The target is SatD from a Bacillota bacterium, possibly a single domain of the protein: MKLFAVITGDVIDSKKHPEIMETLKDKLSQIQVSGLYTPFCVSRGDELQAVCDNLPLLPVIIRNLRYACLPLKIRIGVGIGSIDTPDPGANSWDMTGPSFVLARRALDSIKKSKNPETVLASDDLLFDRIFNAVYSLVDTIAGGWTMAQWEAIQTYDTQRTFVKAAGELKIAWQNVRKRCQAAKWDVIKKVEEDLAILLEEKFVNDKF

The starting binder is a 112-residue nanobody: EVQLVESGGGLVQAGGSLRLSCVASGITDGIYAMAWYRQPPGNERDWVATIVFTFKFYADSVKGRFTVSRDNAKNTLYLQMNSLEPEDTATYYCWDIERNIWGQGTLVTVSS

Modelled complex:
Amino acid sequence: MKLFAVITGDVIDSKKHPEIMETLKDKLSQIQVSGLYTPFCVSRGDELQAVCDNLPLLPVIIRNLRYACLPLKIRIGVGIGSIDTPDPGANSWDMTGPSFVLARRALDSIKKSKNPETVLASDDLLFDRIFNAVYSLVDTIAGGWTMAQWEAIQTYDTQRTFVKAAGELKIAWQNVRKRCQAAKWDVIKKVEEDLAILLEEKFVNDKF
Amino acid sequence: EVQLVESGGGLVQAGGSLRLSCVASGITDGIYAMAWYRQPPGNERDWVATIVFTFKFYADSVKGRFTVSRDNAKNTLYLQMNSLEPEDTATYYCWDIERNIWGQGTLVTVSS
């Protein structure tokens, strides 16, 4: 049975500045990542959700979602499981299945958190504990990133060299490097790559 | 200490133009998520425009007339206001969303 990752989130303090919340749909439309089975869609004004069918890309999709939502901060719950009636490209809010139940459970577990967090739930509680232990550290580090650092990281990740990223950002390449170094991007990138391997082995190859 | 100072307000006739500036001091890495709000006399603050990275968003009441921009070399946010109407009369405030800091405001008065 094919497994999906349902990514569900809500905006922290969404009621404080409702005018900024109105921009959320446009911000989400800018997420273009291979591996989205459905696009991110907003419901009830401040909740967002998509389905991912390329599980190794889950860390990259999470980071792209957080970047797209800036300066809004979000809590993210991820559920890995089956979907009752998979429909690629559809609005995931119209879909059901175990993966959605798990995503909601994960998000509900952090709904009172003061900080932007990511929590995953699957049928494998050991995997969940490992993934969530790692992501608590990832979220702590990324939670400290300035918007300048976010921009440098995301542009460098796309452009692959400091010089190309600097050309896009119209700053010196040494400033791109310094921002990425201050953000500990090399560490986070390595973690994302290792988590991609674990997700593939656990849920695609069913090895453990 | 990080501070925002608005300027460029004043008295202008309906149909005229003004450019507001918001200078951010005490910032070394630039301004990336900024907004303009306005408070008409005797009313609540209303959202006007937001800029996040390169993306620009406007309230319906100002679309096509107002343009938000920034210059990170000068740490300055701008609001270009064209085709001004008496209903645009307000104190205009800038807000650094990332840092949660407001400026003191600059008064714009649009006369008939």
């Amino acid at each position: 049975m094919k497994l999906f990752a349902v990514i569900t989130g809500d905006v922290i303090d969404s009621k404080k500045h409702p005018e900024i919340m109105e921009t959320l749909k446009d911000k989400l439309s800018q997420i273009q990542v291979s591996g989205l089975y459905t696009p991110f869609c907003v419901s009830r004004g401040d909740e967002l959700q998509a389905v991912c069918d390329n599980l190794p890309l889950l860390p990259v999709i999470i980071r792209n979602l957080r970047y797209a939502c800036l300066p809004l901060k979000i809590r993210i719950g991820v559920g890995i499981g089956s979907i009752d009636t998979p429909d690629p490209g559809a609005n995931s809010w119209d879909m059901t299945g175990p993966s959605f139940v798990l995503a909601r459970r994960a998000l509900d577990s952090i709904k009172k958190s003061k900080n932007p967090e990511t929590v995953l739930a699957s049928d494998d509680l050991l995997f969940d504990r490992i993934f969530n232990a790692v992501y608590s550290l990832v979220d702590t580090i990324a939670g400290g990133w300035t918007m300048a650092q976010w921009e440098a990281i995301q542009t460098y990740d796309t452009q692959r060299t400091f010089v190309k990223a600097a050309g896009e950002l119209k700053i010196a390449w040494q400033n791109v490097r310094k921002r990425c170094q201050a953000a500990k991007w090399d560490v986070i990138k390595k973690v994302e790559e290792d988590l991609a391997i674990l997700l593939e082995e656990k849920f695609v190859n069913d090895k453990f | 200490e990080v501070q925002l100072v608005e300027s460029g307000g004043g008295l202008v006739q309906a149909g005229g133009s003004l450019r507001l500036s918001c200078v951010a001091s005490g910032i070394t890495d630039g301004i990336y998520a900024m907004a303009w709000y306005r408070q008409p006399p005797g009313n609540e603050r209303d959202w006007v425009a937001t800029i996040v990275f390169t993306f620009k968003f406007y309230a319906d009441s100002v679309k096509g007339r107002f343009t938000v921009s920034r210059d990170n070399a000068k740490n300055t946010l701008y609001l270009q206001m064209n085709s001004l109407e008496p209903e645009d009369t307000a104190t205009y405030y800038c807000w650094d969303i990332e840092r949660n800091i407001w400026g003191q405001g600059t008064l714009v008065t649009v006369s008939s």

The site is mostly helical. One side runs from target His17 to Gln30, the other includes Thr146 to Glu151 and Arg179, and Tyr67, Leu70 and Pro71 complete the surface. Numbering is sequential along each chain, without an antibody scheme. Substituted residues are always the nanobody's, and the partners they touch are SatD's.

All structures and binding effects here come from computation, with nothing measured. Each design is made from, and compared with, the best so far, called the incumbent.

## Design 1: Ala33Ile and Val52Asp

Ala33 in CDR1 lies against Pro71 and Met147, and Val52 in CDR2 also touches Pro71. The pair is predicted to impair binding. Ile33 adds Leu70 and Asp52 forms a salt bridge with Lys27, but position 52 leaves Pro71, binder Asp29 leaves Ala148, and binder Glu98 loses its hydrogen bond to the Met147 backbone. The new contacts probably fail to repay the disturbed fit.

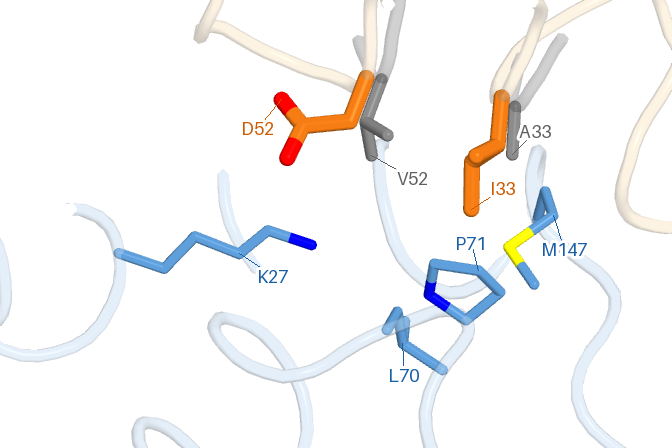
Ala33Ile and Val52Asp with Lys27, Leu70, Pro71 and Met147, showing old side chains in gray, new ones in orange and target residues in blue. Dashes in these pictures mark polar contacts in a single prediction; the discussion ignores those that don't recur across predictions.

## Design 2: Ala33Asn and Asn100Asp

Ala33 faces Pro71 and Met147, while Asn100 in CDR3 has no consistent partner. Predicted binding is much weaker, and no reliable complex emerges. A polar amide may suit that nonpolar patch badly, though the added charge could contribute. The starting nanobody remains the incumbent.

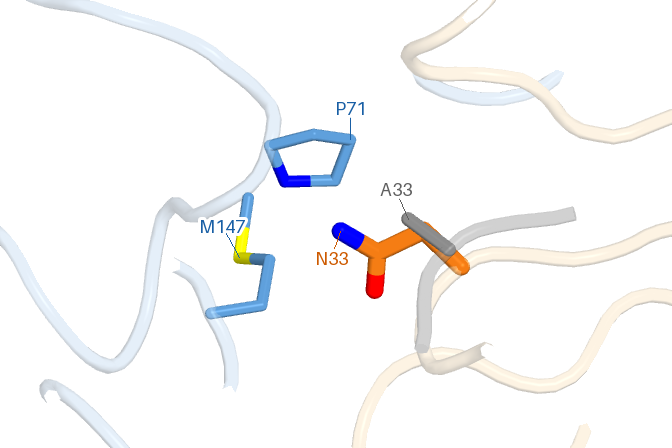
Ala33Asn beside target Pro71 and Met147.

## Design 3: Phe55Tyr and Trp95Ser

Phe55 in CDR2 rests on Gln30, and Trp95 in CDR3 covers His17 and Ile20. The modelled interaction gets weaker. Tyr55 keeps Gln30 and adds a hydrogen bond to it, whereas Ser95 has no lasting contact. Losing the indole's broad surface is a plausible cost.

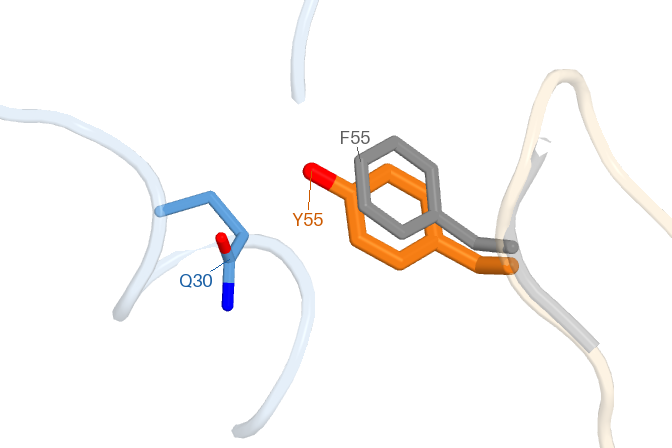
Phe55Tyr beside target Gln30.

## Design 4: Asp29Gly and Ala33Leu

Both sites are in CDR1, where Asp29 touches Ala148 and Ala33 meets Pro71 and Met147. This is a far poorer predicted binder, with no trustworthy placement on SatD. Leucine may crowd the space that alanine occupies, and glycine may loosen the loop.

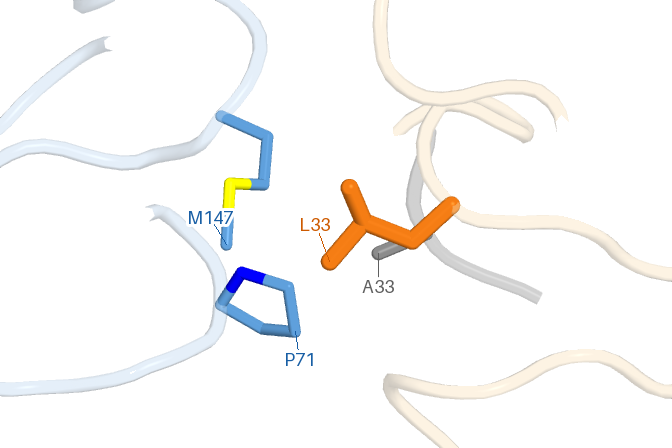
Ala33Leu with target Pro71 and Met147.

## Design 5: Tyr32Arg and Ala33Asp

Tyr32 in CDR1 lies along Met147, Ala148 and Glu151 and hydrogen-bonds to Arg179, while Ala33 contacts Pro71 and Met147. By the model, the variant is much less likely to bind, and its orientation is uncertain. Burying a carboxylate against nonpolar residues is probably expensive, and Arg32 could be repelled by Arg179.

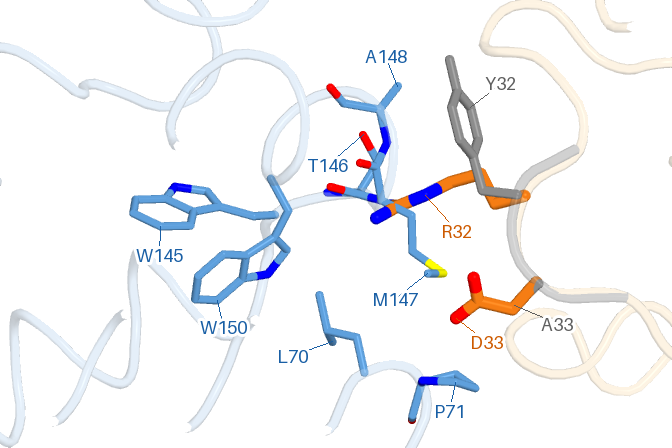
Tyr32Arg and Ala33Asp laid onto the incumbent's pose, with target Leu70, Pro71, Trp145 to Ala148 and Trp150.

## Design 6: Phe53Gly and Phe57Ser

In CDR2, Phe53 nestles among Tyr67, Leu70, Met147 and Glu151, and Phe57 lies on Thr23 and Lys27. The substitutions are predicted to impair binding severely, leaving no dependable docking. Removing both rings presumably strips away much of the loop's hydrophobic contact.

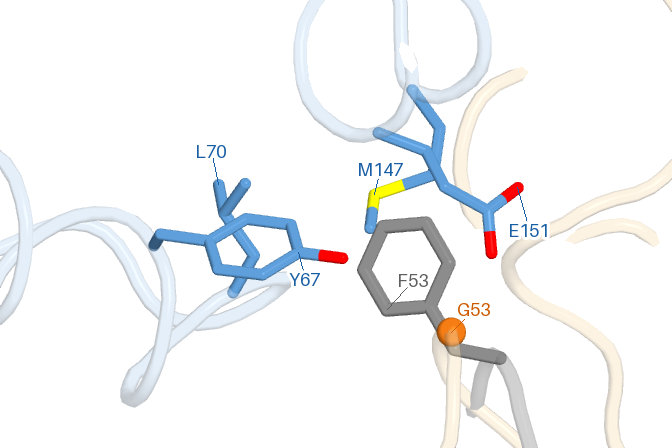
Phe53Gly amid target Tyr67, Leu70, Met147 and Glu151.

## Design 7: Tyr32Asn and Glu98Trp

Tyr32 reaches Met147, Ala148, Glu151 and Arg179. Glu98 in CDR3 leans on Met147 and hydrogen-bonds to its backbone. Predicted binding is weaker. Asn32 keeps only Met147, and Trp98 spreads over Leu70, Pro71, Lys73 and Met147 without the hydrogen bond. Binder Asp29 and Ala33 also lose Ala148 and Met147 respectively, suggesting that the extra surface comes at the expense of CDR1's fit.

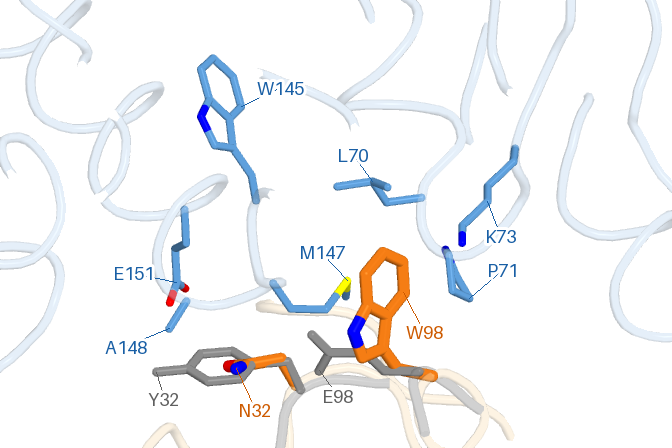
Glu98Trp and Tyr32Asn with target Leu70, Pro71, Lys73, Trp145, Met147, Ala148 and Glu151.

## Design 8: Asp29Ser and Ile97Pro

Asp29 touches Ala148, and Ile97 in CDR3 bridges Ile20 and Pro71. The result is a poorer predicted binder. Ser29 has no regular partner, and Pro97 retains only Pro71. Binder Trp47 gains Glu22 and Thr23, and Phe57 gains Asp26, but Trp95 loses His17, Ala33 loses Met147, and the Glu98 hydrogen bond disappears. Proline may reshape CDR3 and shift the whole nanobody.

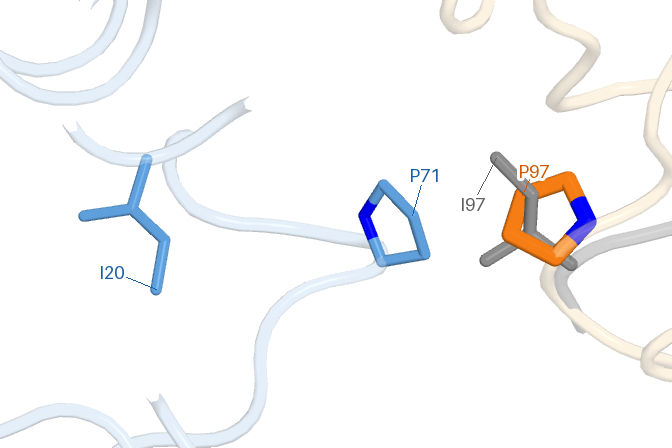
Ile97Pro with target Ile20 and Pro71.

## Design 9: Phe53Gly and Asn100Asp

Phe53 contacts Tyr67, Leu70, Met147 and Glu151, while Asn100 has no steady partner. The modelled interaction gets far weaker, and no convincing complex forms. Since Phe57 is intact here, suspicion falls on the missing Phe53 ring, although Asn100Asp also appears in the much weakened design 2.

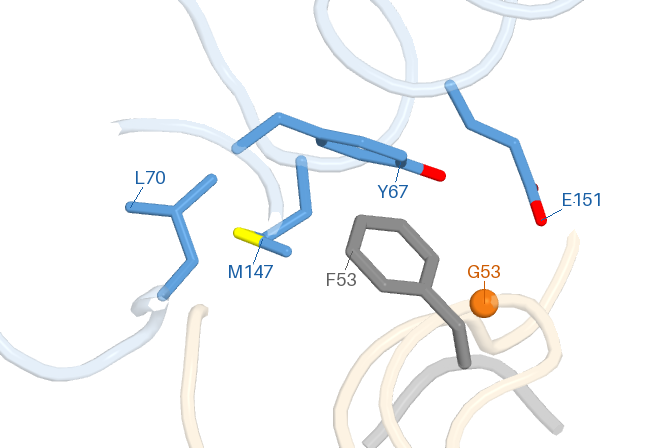
Phe53Gly with target Tyr67, Leu70, Met147 and Glu151.

## Design 10: Asp29Leu and Phe55Trp

Asp29 sits against Ala148 and Phe55 against Gln30. Predicted binding is much weaker, with no secure binding mode. Both replacements bring more nonpolar bulk, but the original contacts do not explain so large a drop.

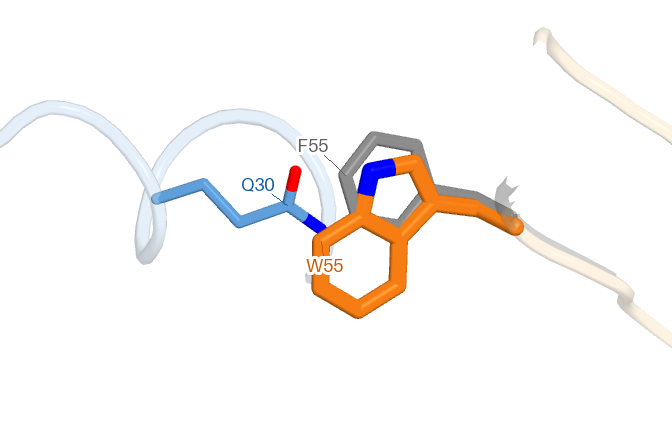
Phe55Trp laid onto the incumbent's pose, beside target Gln30.

## Design 11: Ala33Asn and Phe55Val

Ala33 abuts Pro71 and Met147, and Phe55 meets Gln30. The model makes this variant far less likely to bind and cannot place it reliably. Asn33 gives the same result alongside a different substitution in design 2, which strengthens the case against it without clearing Val55.

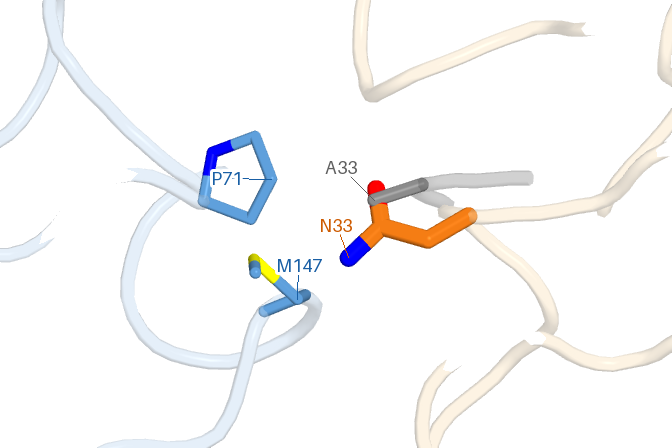
Ala33Asn next to target Pro71 and Met147.

## Design 12: Phe57Tyr and Trp95Tyr

Phe57 lies on Thr23 and Lys27, and Trp95 on His17 and Ile20. Predicted binding is essentially unchanged, so the starting nanobody stays the incumbent. Tyr57 adds Asp26 and Gln30, hydrogen-bonding to the latter, while Tyr95 holds no steady contact. Binder Tyr37, Trp47 and Phe55 gain packing with Glu19, Thr23 and Tyr67 respectively, but Asp29 loses Ala148, Ala33 loses Met147, and the Glu98 hydrogen bond goes. Gains and losses may simply cancel.

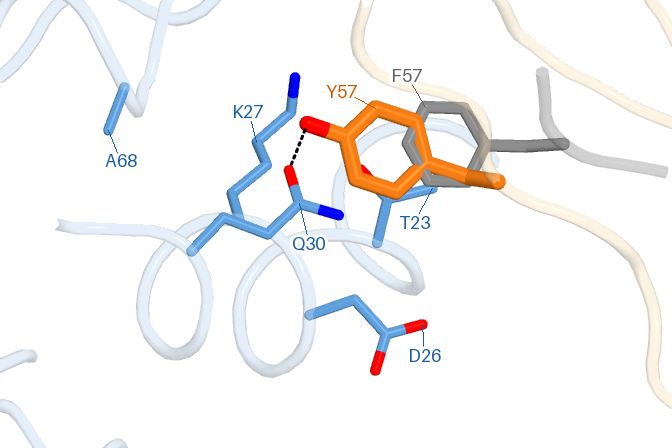
Phe57Tyr with target Thr23, Asp26, Lys27, Gln30 and Ala68.

## Design 13: Asp29Phe and Phe55Tyr

Asp29 contacts Ala148, and Phe55 contacts Gln30. Together the substitutions are predicted to impair binding. Phe29 finds nothing beyond Ala148, and Tyr55 slips off Gln30, so its hydrogen bond in design 3 seems to depend on context. An aromatic ring at 29 may be left largely exposed.

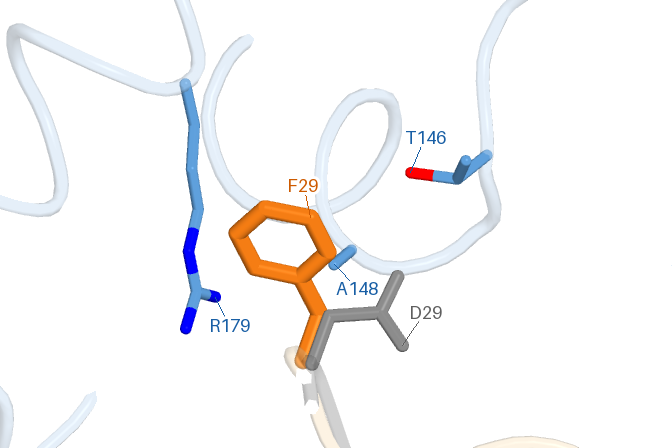
Asp29Phe with target Thr146, Ala148 and Arg179.

## Design 14: Ala33Pro and Glu98Pro

Ala33 touches Pro71 and Met147, and Glu98 both rests on Met147 and bonds to its backbone. The modelled interaction gets much weaker, with no credible docked structure. The prolines may distort both loops, and Pro98 lacks the carboxylate for that bond.

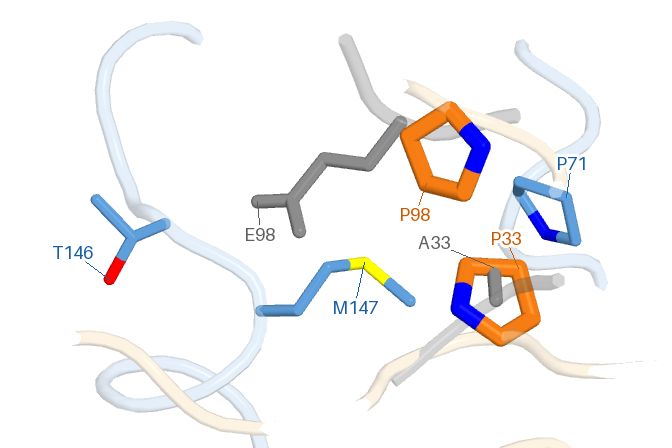
Ala33Pro and Glu98Pro with target Pro71, Thr146 and Met147.

## Design 15: Tyr32Met and Phe57Tyr

Tyr32 contacts Met147, Ala148, Glu151 and Arg179, while Phe57 contacts Thr23 and Lys27. This is a better predicted binder and becomes the incumbent. Met32 keeps Met147 and Ala148 but gives up both charged partners. Tyr57 keeps Thr23 and trades Lys27 for packing and a hydrogen bond with Asp26, and binder Tyr37 now packs against Glu19. A flexible nonpolar chain at 32 may fit better than the arginine or asparagine tried earlier, and the hydroxyl at 57 suits a polar helix face. Neither substitution can take sole credit.

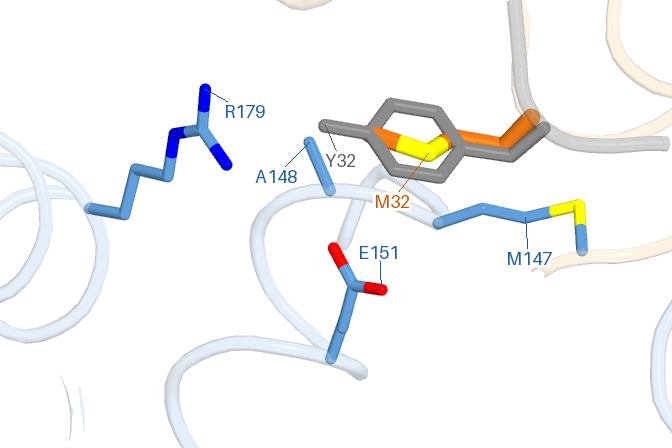
Tyr32Met with target Met147, Ala148, Glu151 and Arg179.

## Design 16: Thr28Ile and Phe55Lys

In the incumbent, now carrying Met32 and Tyr57, Thr28 in CDR1 has no consistent partner and Phe55 rests on Gln30. Predicted binding is stronger, and both substitutions are kept. Ile28 still makes no steady contact, Lys55 retains Gln30, and binder Asp29 picks up Thr146. Lysine may suit the polar surroundings near Asp26, although no salt bridge appears, and Ile28 might adjust CDR1. The contacts explain the gain only in part.

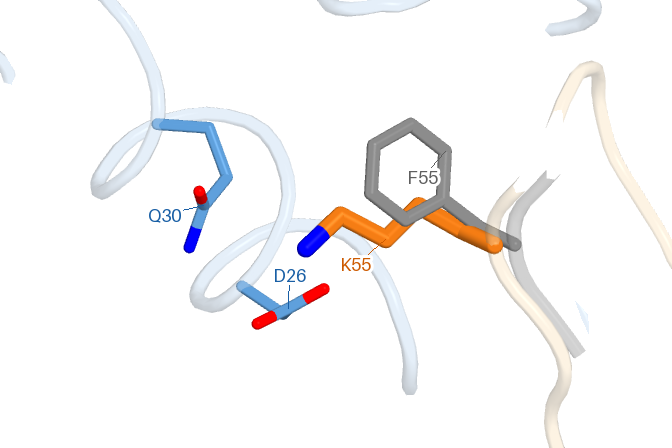
Phe55Lys with target Asp26 and Gln30.

## What the predictions favor

Design 16 is the best overall, combining Thr28Ile, Tyr32Met, Phe55Lys and Phe57Tyr. Its interface is modelled with confidence, and its predicted binding is much stronger than the starting nanobody's.

Its sequence is: EVQLVESGGGLVQAGGSLRLSCVASGIIDGIMAMAWYRQPPGNERDWVATIVFTKKYYADSVKGRFTVSRDNAKNTLYLQMNSLEPEDTATYYCWDIERNIWGQGTLVTVSS

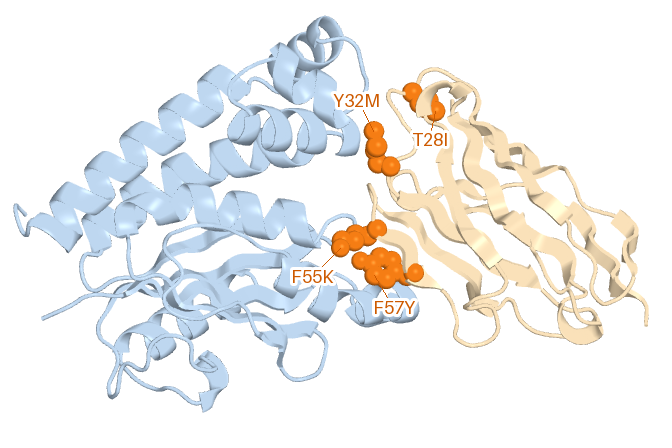
The final complex, with SatD in pale blue, the nanobody in pale orange and the side chains that differ from the start as orange spheres.

Because substitutions come in pairs, each preference is an inference. The predictions favor close nonpolar packing around target Leu70, Pro71 and Met147, supplied by the binder's small Ala33, aromatic Phe53, aliphatic Val52 and Ile97, and flexible Met32. Binder Trp95 covers His17 and Ile20, a contact that neither serine nor tyrosine maintains.

Around this core, they favor polar partners. Binder Glu98 bonds to the Met147 backbone, Tyr57 to Asp26, and framework Tyr37 to Glu19, which Trp47 also touches. Binder Asp29 bonds to Thr146 and makes a backbone hydrogen bond with Arg179, while Lys55 shows that Gln30 needs no aromatic partner.

The changes to avoid, by the model, are anything larger or more polar at 33, loss of the ring at 53, proline at 97 or 98, and replacement of Asp29. A new salt bridge or a broader contact is a poor trade when it disturbs the packing around Pro71 and Met147.